Side-chain requirements of a nanobody designed against ParE

The site considered here on ParE, a plasmid stabilization system protein from Alphaproteobacteria, posed a problem of mixed chemistry. Its largely helical surface placed nonpolar side chains beside charged and polar ones, so a binder had to cover the former without leaving the latter deprived of water or partners. All structures were computed rather than measured, and the effect of each substitution was likewise inferred from a model's assessment of the interface.

Target sequence: MLPVRLSPRTLADRDRLFAFLVEMSPQVADRAMAVLQDALGDIGKFPRLGRPGPPGYRRLVVRFGQGGYEVRYRIVPDAVLVTRIFHTREDR

Starting nanobody sequence: QVQLVESGGGLVQAGDSLRLSCAASGRTSSRLITGWFRQALGKEREFVAVIRWSSGSTYYTDSVKGRFTISRDNAKNTVYLQMNSLKPEDTAVYYCARGYPLLISEIYSESSASYWGQGTQVTVSS

The predicted pose of the binder on its target:
């Protein structure tokens, strides 16, 4: 099990995603963030859970409702470093 | 758009109690973590206490355990910090903070907070 760390860009992603979700529904925002919290726990336990992306990066798609989130991360010697979180619906 | 307003600070003597309040804008229930940080003159802001809306779980920094109690009133969208047995070392500006941390490790650091109140001064004279 590796510790999970969030980059400053990921903290900004979190705040942006939350601002959007709370405006829609605080209850939906709570459920979406719970799903993301679980996913981040999972990549700490199973760092290779996400699919390989560009060299050195992995991507985990987390389903939620009609869309979901993509967690982009790196496995470094001492940690899983989350570099971005995106909502996948607008990318389609 | 989230606004946090602290109240209840003041000047007291060692051994006294104070209750801080943090009222948040809006009336919707939320899974946000709301908590308190404090900053003494010349020091970095430090974690004091936090409560999770969904579970009611509470966490405290060691120096305040057994003396401070964080609680919530969901109907009022308000979080309280009951501070008992106050010491001069508790003198600081107390800030209410609200956030939605993605990791348990964030709840003890400023990175957990997305919104901050203006702060309320607590001064404990010996």
């Amino acid at each position: 099990m590796l510790p999970v760390r969030l980059s400053p860009r990921t903290l900004a992603d979190r705040d942006r995603l939350f601002a959007f979700l709370v405006e829609m529904s605080p209850q939906v925002a709570d459920r979406a963030m719970a799903v993301l919290q679980d996913a981040l726990g999972d990549i700490g336990k199973f760092p290779r859970l996400g699919r390989p992306g560009p060299p050195g990066y992995r991507r985990l798609v987390v389903r939620f409702g009609q869309g979901g989130y993509e967690v982009r991360y790196r496995i470094v010697p001492d940690a899983v470093l989350v570099t971005r979180i995106f909502h996948t619906r607008e990318d389609r | 758009q989230v606004q946090l307003v602290e109240s209840g600070g003041g000047l007291v003597q060692a051994g006294d109690s104070l209750r801080l309040s943090c009222a948040a804008s809006g009336r919707t229930s939320s899974r946000l973590i709301t908590g308190w940080f404090r900053q003494a003159l010349g020091k970095e802001r430090e974690f004091v206490a936090v409560i999770r809306w969904s579970s009611g779980s509470t966490y405290y920094t060691d120096s305040v355990k057994g003396r401070f109690t964080i609680s919530r009133d969901n109907a009022k969208n308000t979080v309280y910090l009951q501070m008992n047995s106050l010491k001069p070392e508790d003198t600081a500006v107390y800030y209410c903070a609200r956030g939605y941390p993605l990791l348990i490790s964030e709840i003890y650091s400023e990175s957990s907070a997305s919104y901050w109140g203006q702060g309320t001064q607590v001064t404990v004279s010996s």

Numbering ran sequentially along each chain, without an antibody scheme, and residues belong to the binder unless assigned to the target. Each variant was compared with the parent sequence, meaning the best design up to that point.

The first variant combined R to K at position 52, a CDR2 residue without lasting target contact, and L to V at position 103, where the CDR3 leucine lay against target V4, L6 and L40. The pair tended to leave predicted binding alone and was not retained. K52 remained unengaged and V103 reached the same three residues, suggesting that this nonpolar patch could accept a shorter aliphatic side chain.

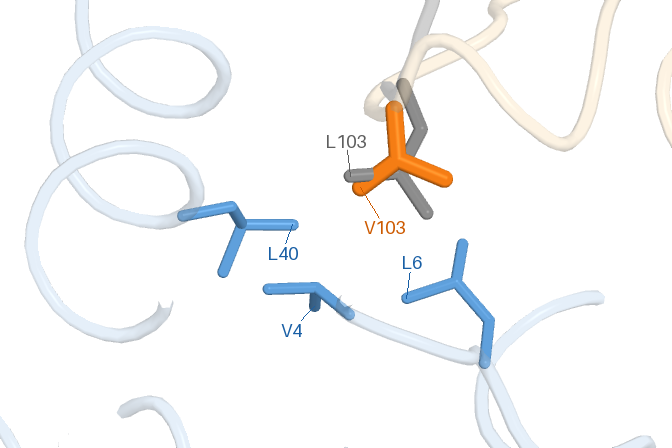
L to V at position 103 beside target V4, L6 and L40, with the old side chain gray, the new one orange and target residues blue. Throughout, dashed lines are the polar contacts of just the one model drawn; the discussion ignores those that don't recur across predictions.

L to F at position 102 was paired with S to G at position 114, both in CDR3. L102 had rested among target L6, R14, M33 and L40, while S114 hydrogen-bonded to target D15. For predicted binding, the pair was strongly detrimental. The binder could not be placed reliably, so crowding by the larger ring remained only a possible cause.

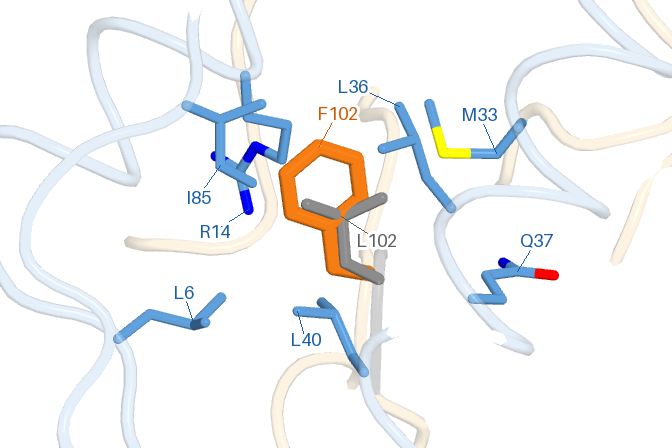
L to F at position 102 among target L6, R14, M33 and L40.

Another variant carried P to R at position 101, whose backbone hydrogen-bonded to target Q37, and S to E at position 114, the partner of target D15. Modelled association seemed to deteriorate sharply, leaving no dependable pose. Losing proline may have loosened the loop, and glutamate may have been repelled by the aspartate.

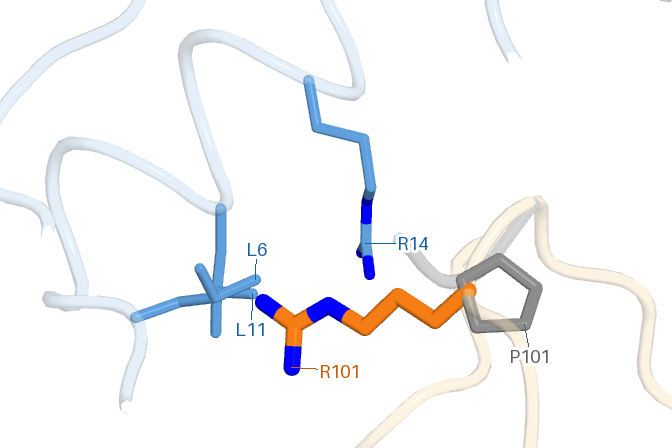
P to R at position 101, overlaid on the parent's pose, with target L6, L11 and R14.

S to A at position 29 in CDR1 accompanied Y to F at position 100 in CDR3. S29 had grazed target P26 and D30, and Y100 had lain on target F18 and M33. These substitutions produced tighter predicted binding, and both entered the parent sequence. A29 settled against target P26, while F100 added contacts with target R14 and V22. Shedding a hydroxyl plausibly suited nonpolar packing at either position, although the contributions were not separated.

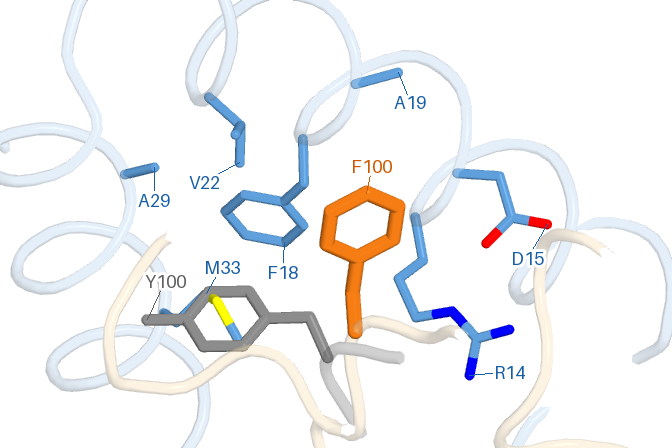
Y to F at position 100 with target R14, F18, V22 and M33.

Consider next E to V at position 106 with S to F at position 111. E106 had formed a salt bridge with target R14, while S111 touched target L11 and bonded to the same arginine through its backbone. This variant tended to worsen predicted binding greatly, and its placement was uncertain. Loss of the charge pair or the bulk of phenylalanine could have been responsible.

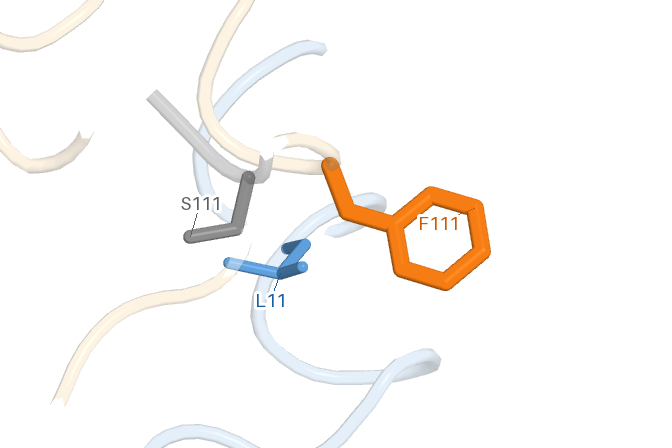
S to F at position 111, overlaid on the parent's pose, beside target L11.

G to K at position 26, which had no persistent contact, was combined with L to R at position 102, then touching target R14, F18 and L40. The combination was severely detrimental to computed binding. No trustworthy arrangement emerged, but a positive charge would probably be unwelcome among nonpolar residues and beside another arginine.

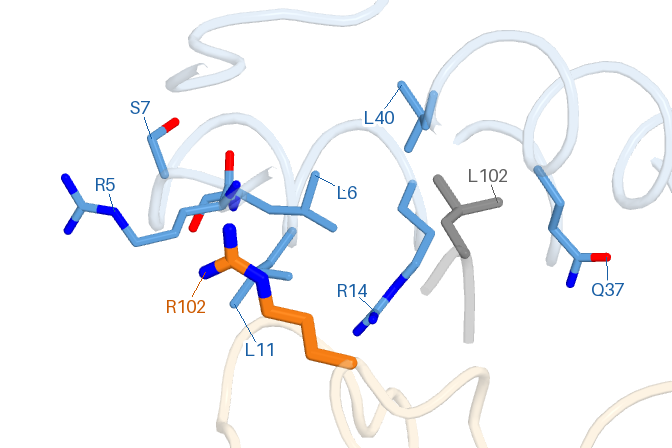
L to R at position 102, overlaid on the parent's pose, near target L6, R14 and L40.

In CDR1, A to Y at position 29 came with R to L at position 31. A29 had touched target P26, and R31 had lain along target D30, M33 and A34, hydrogen-bonding to target D30 and Q37. Predicted association seemed to deteriorate markedly. Y29 reached target V22 and P26, but L31 met only target F18, and R27 lost its hold on target E23. The loop appeared to have shifted, sacrificing its hydrogen bonds.

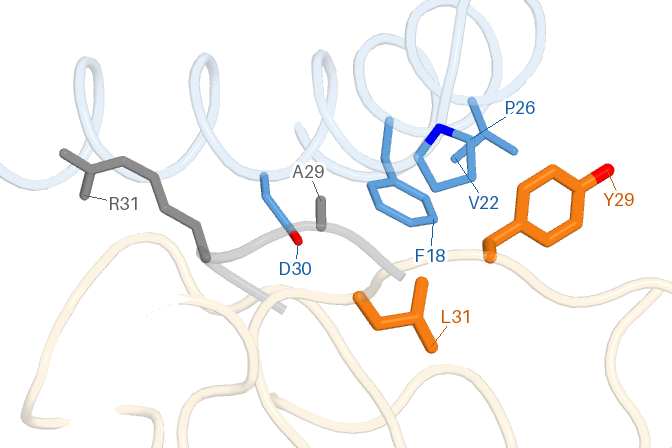
R to L at position 31 and A to Y at position 29, with the parent overlaid on the new pose, near target F18, V22, P26 and D30.

L to M at position 32 was made alone, at a leucine that only brushed target M33. It produced tighter modelled binding and was carried forward. M32 lightly touched target V22 and M33. Its flexible, unbranched chain may have fitted better, though such faint contacts did not fully explain the gain.

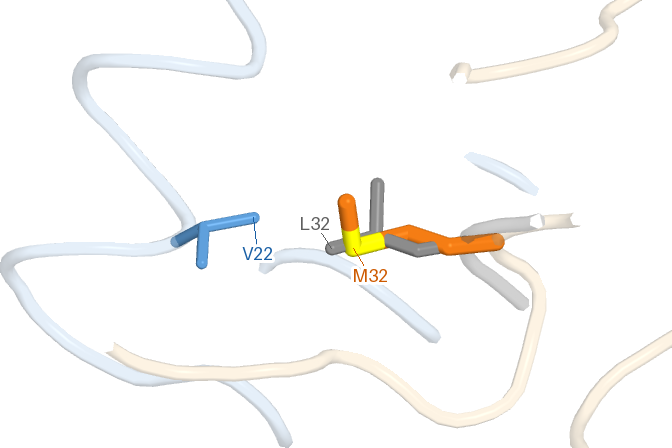
L to M at position 32 beside target V22.

The next variant joined S to V at position 111 with S to D at position 114, replacing serines that bonded to target R14 and D15, respectively. It tended to worsen predicted binding substantially, and the complex could not be modelled with confidence. Repulsion between the aspartates was a plausible cause, as was a poor fit of branched valine in the loop.

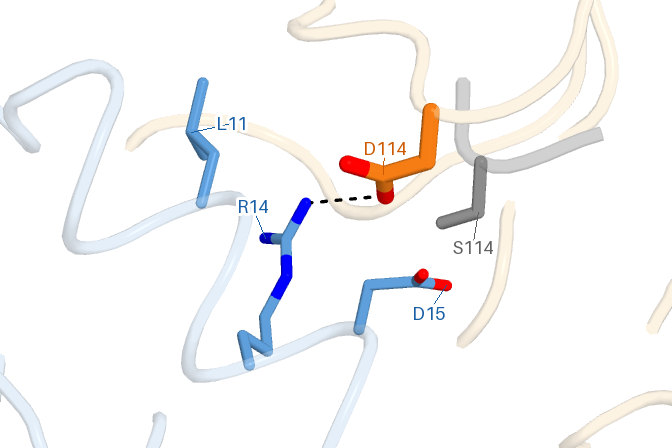
S to D at position 114 with target L11, R14 and D15.

L to F at position 102 recurred with L to Y at position 103. The first leucine had contacted target R14, F18 and L40, and the second target V4, L6 and L40. For predicted binding, the pair was highly detrimental. F102 reached target L36 and I85, among others, and its backbone bonded to target Q37, but P101 lost its own bond there and Y103 kept only target L40. The rings probably fitted this region less well than the leucines.

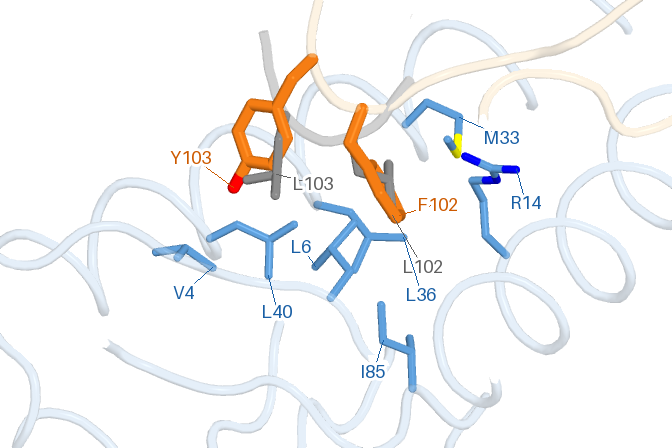
L to F at position 102 and L to Y at position 103 near target V4, L6, L36, L40 and I85.

T to H at position 28, which had skimmed target V22 and P26, was paired with S to G at position 111, whose backbone bonded to target R14. Computed association seemed to deteriorate greatly. G111 kept its bond, and H28 packed against both neighbours and bonded to the backbone of target V22. However, R27 and R31 lost hydrogen bonds to the target backbone, which may have outweighed that gain, and glycine may also have loosened CDR3.

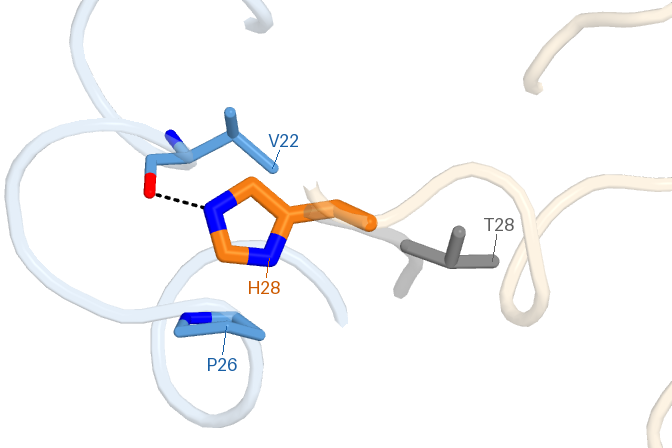
T to H at position 28 beside target V22 and P26.

R to Y at position 27 accompanied S to I at position 30. R27 had touched target E23 and P26 and bonded to the backbone of target E23 and M24, while S30 bonded to target D30. The variant produced much looser predicted binding. Y27 merely rested on target V22 and E23, I30 lay against target D30 with only its backbone bond remaining, and R31 released target Q37. Packing apparently could not replace these polar interactions.

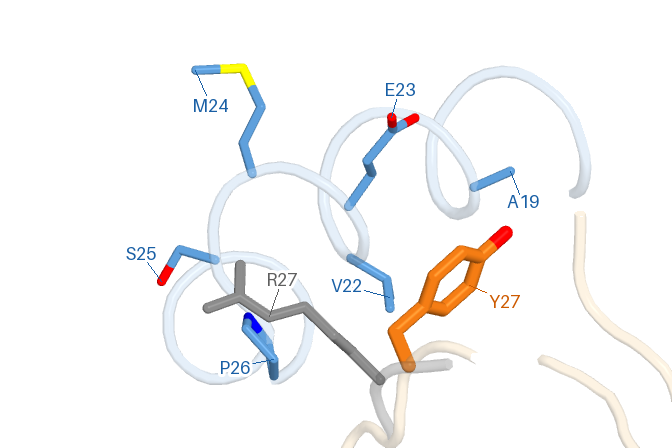
R to Y at position 27 with target V22, E23, M24 and P26.

Consider also F to Q at position 100 with S to Y at position 114. F100 had covered target R14, F18, V22 and M33, and S114 had bonded to target D15. The pair tended to worsen modelled binding severely and yielded no credible pose. Polar glutamine was probably a poor replacement for the ring, and tyrosine may have been too large.

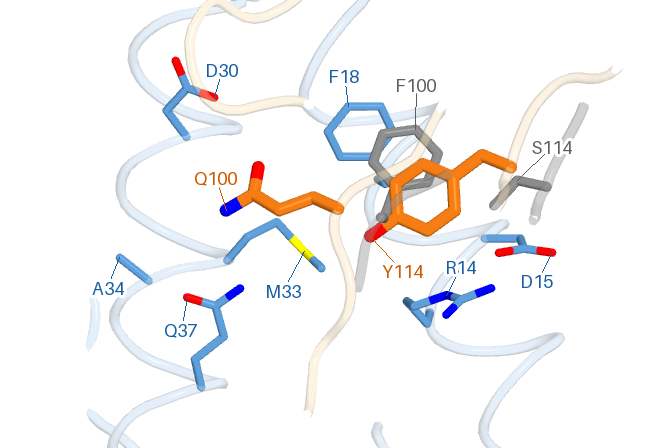
F to Q at position 100 and S to Y at position 114 near target R14, D15, F18 and M33.

F to A at position 100 removed the same ring, alongside S to E at position 111, the backbone partner of target R14. This was strongly detrimental to predicted binding. A100 retained target R14 and F18 but not V22 or M33, while E111 lost the bond and scarcely reached target L11. Either the uncovered nonpolar surface or the missing bond could account for the result.

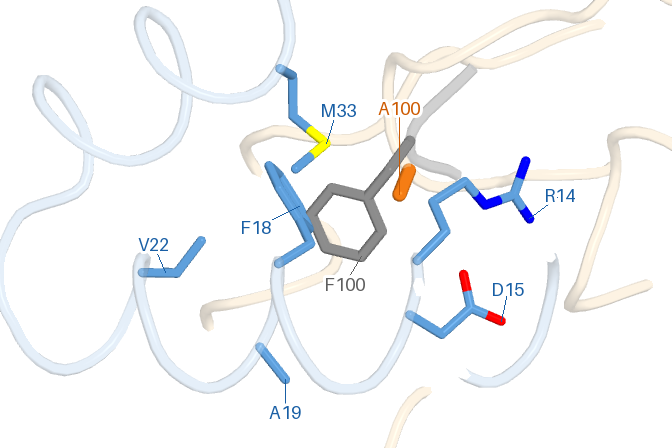
F to A at position 100 with target R14, F18, V22 and M33.

R to M at position 31 replaced only the arginine that spanned target D30, M33 and A34 and bonded to target Q37. Modelled association seemed to hold, and the parent sequence was kept. M31 preserved the packing and its own backbone bond to target D30, suggesting that the arginine's side-chain hydrogen bonds were dispensable in this setting.

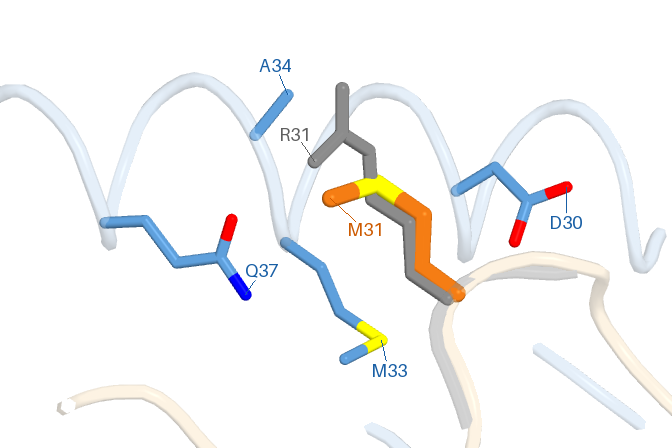
R to M at position 31 beside target D30, M33, A34 and Q37.

R to M at position 31 was then combined with M to L at position 32, where methionine had lightly met target V22 and M33. Together they produced far looser predicted binding. L32 made no stable contact, M31 no longer touched target M33, and R27 lost its bond to target M24. Since M31 alone had been tolerated, the comparison implicated position 32, whose methionine perhaps helped to seat the loop.

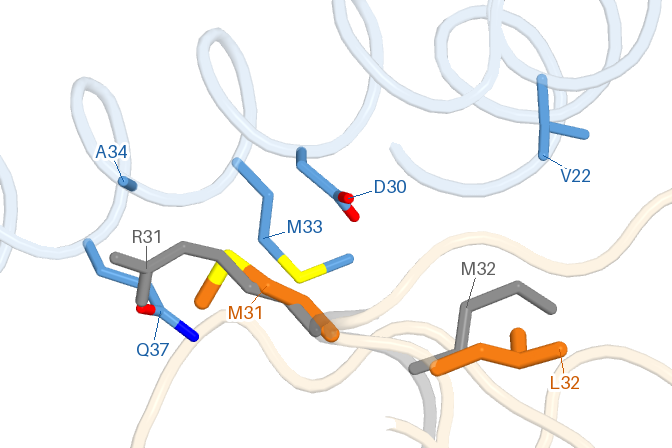
R to M at position 31 and M to L at position 32 near target V22, D30, M33 and A34.

S to N at position 30 and S to A at position 114 altered serines that hydrogen-bonded to target D30 and D15, respectively. The pair tended to improve predicted binding and passed into the parent sequence. N30 kept the bonds to target D30 and added packing, while A114 exchanged its bond for packing against target D15. M32 settled on target V22, and F100 gained contact with target D15 and a backbone bond to target R14. Both loops may have seated more closely, though neither substitution could be credited alone.

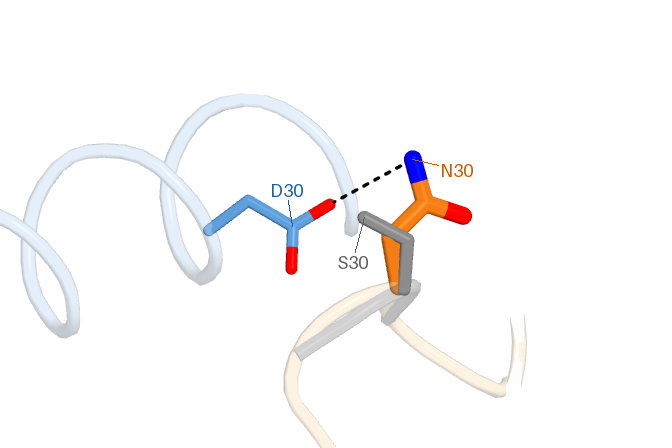
S to N at position 30 beside target D30.

R to V at position 27 was paired with R to V at position 31. R27 had engaged target V22, E23, M24 and P26, and R31 target D30, M33, A34 and Q37. Computed association seemed to deteriorate steeply. V27 kept only target V22 and P26, V31 kept only target D30 and M33, and F100 lost target D15 and M33. Valine probably lacked the necessary reach, and its side chain offered no hydrogen bonds.

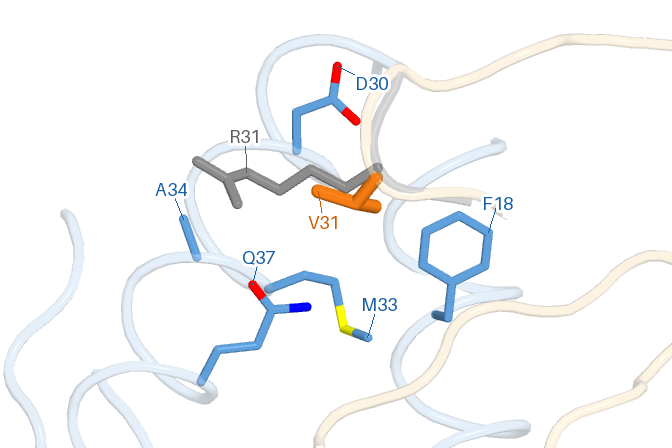
R to V at position 31 with target D30, M33, A34 and Q37.

The best design therefore carried S to A at position 29, S to N at position 30, L to M at position 32, Y to F at position 100 and S to A at position 114. Its interface was modelled confidently, and its predicted binding was far better than that of the starting nanobody.

Final sequence: QVQLVESGGGLVQAGDSLRLSCAASGRTANRMITGWFRQALGKEREFVAVIRWSSGSTYYTDSVKGRFTISRDNAKNTVYLQMNSLKPEDTAVYYCARGFPLLISEIYSESSAAYWGQGTQVTVSS

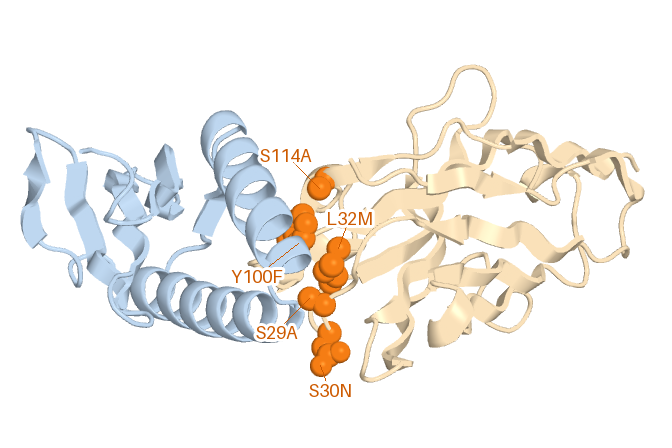
The whole final complex, with the target pale blue, the binder pale orange and side chains that differ from the start as orange spheres.

In CDR3, the predictions favored a nonpolar core, with phenylalanine at position 100 over target F18, V22 and M33, leucine at 102, and leucine or valine at 103 against target V4, L6 and L40. Around it they favored a small, uncharged residue at 114 beside target D15, together with P101 facing target Q37, and E106 and S111 facing target R14. In CDR1, they favored arginine at 27 to bond with the target backbone, alanine at 29, a hydrogen-bonding residue such as asparagine at 30, a long arginine or methionine at 31, and methionine at 32. They disfavored small or polar replacements at 100, rings at 102 and 103, positive charge at 102, acidic or bulky residues at 111 and 114, and branched aliphatic residues at 31, although these cautions rested on paired substitutions whose individual effects remained uncertain.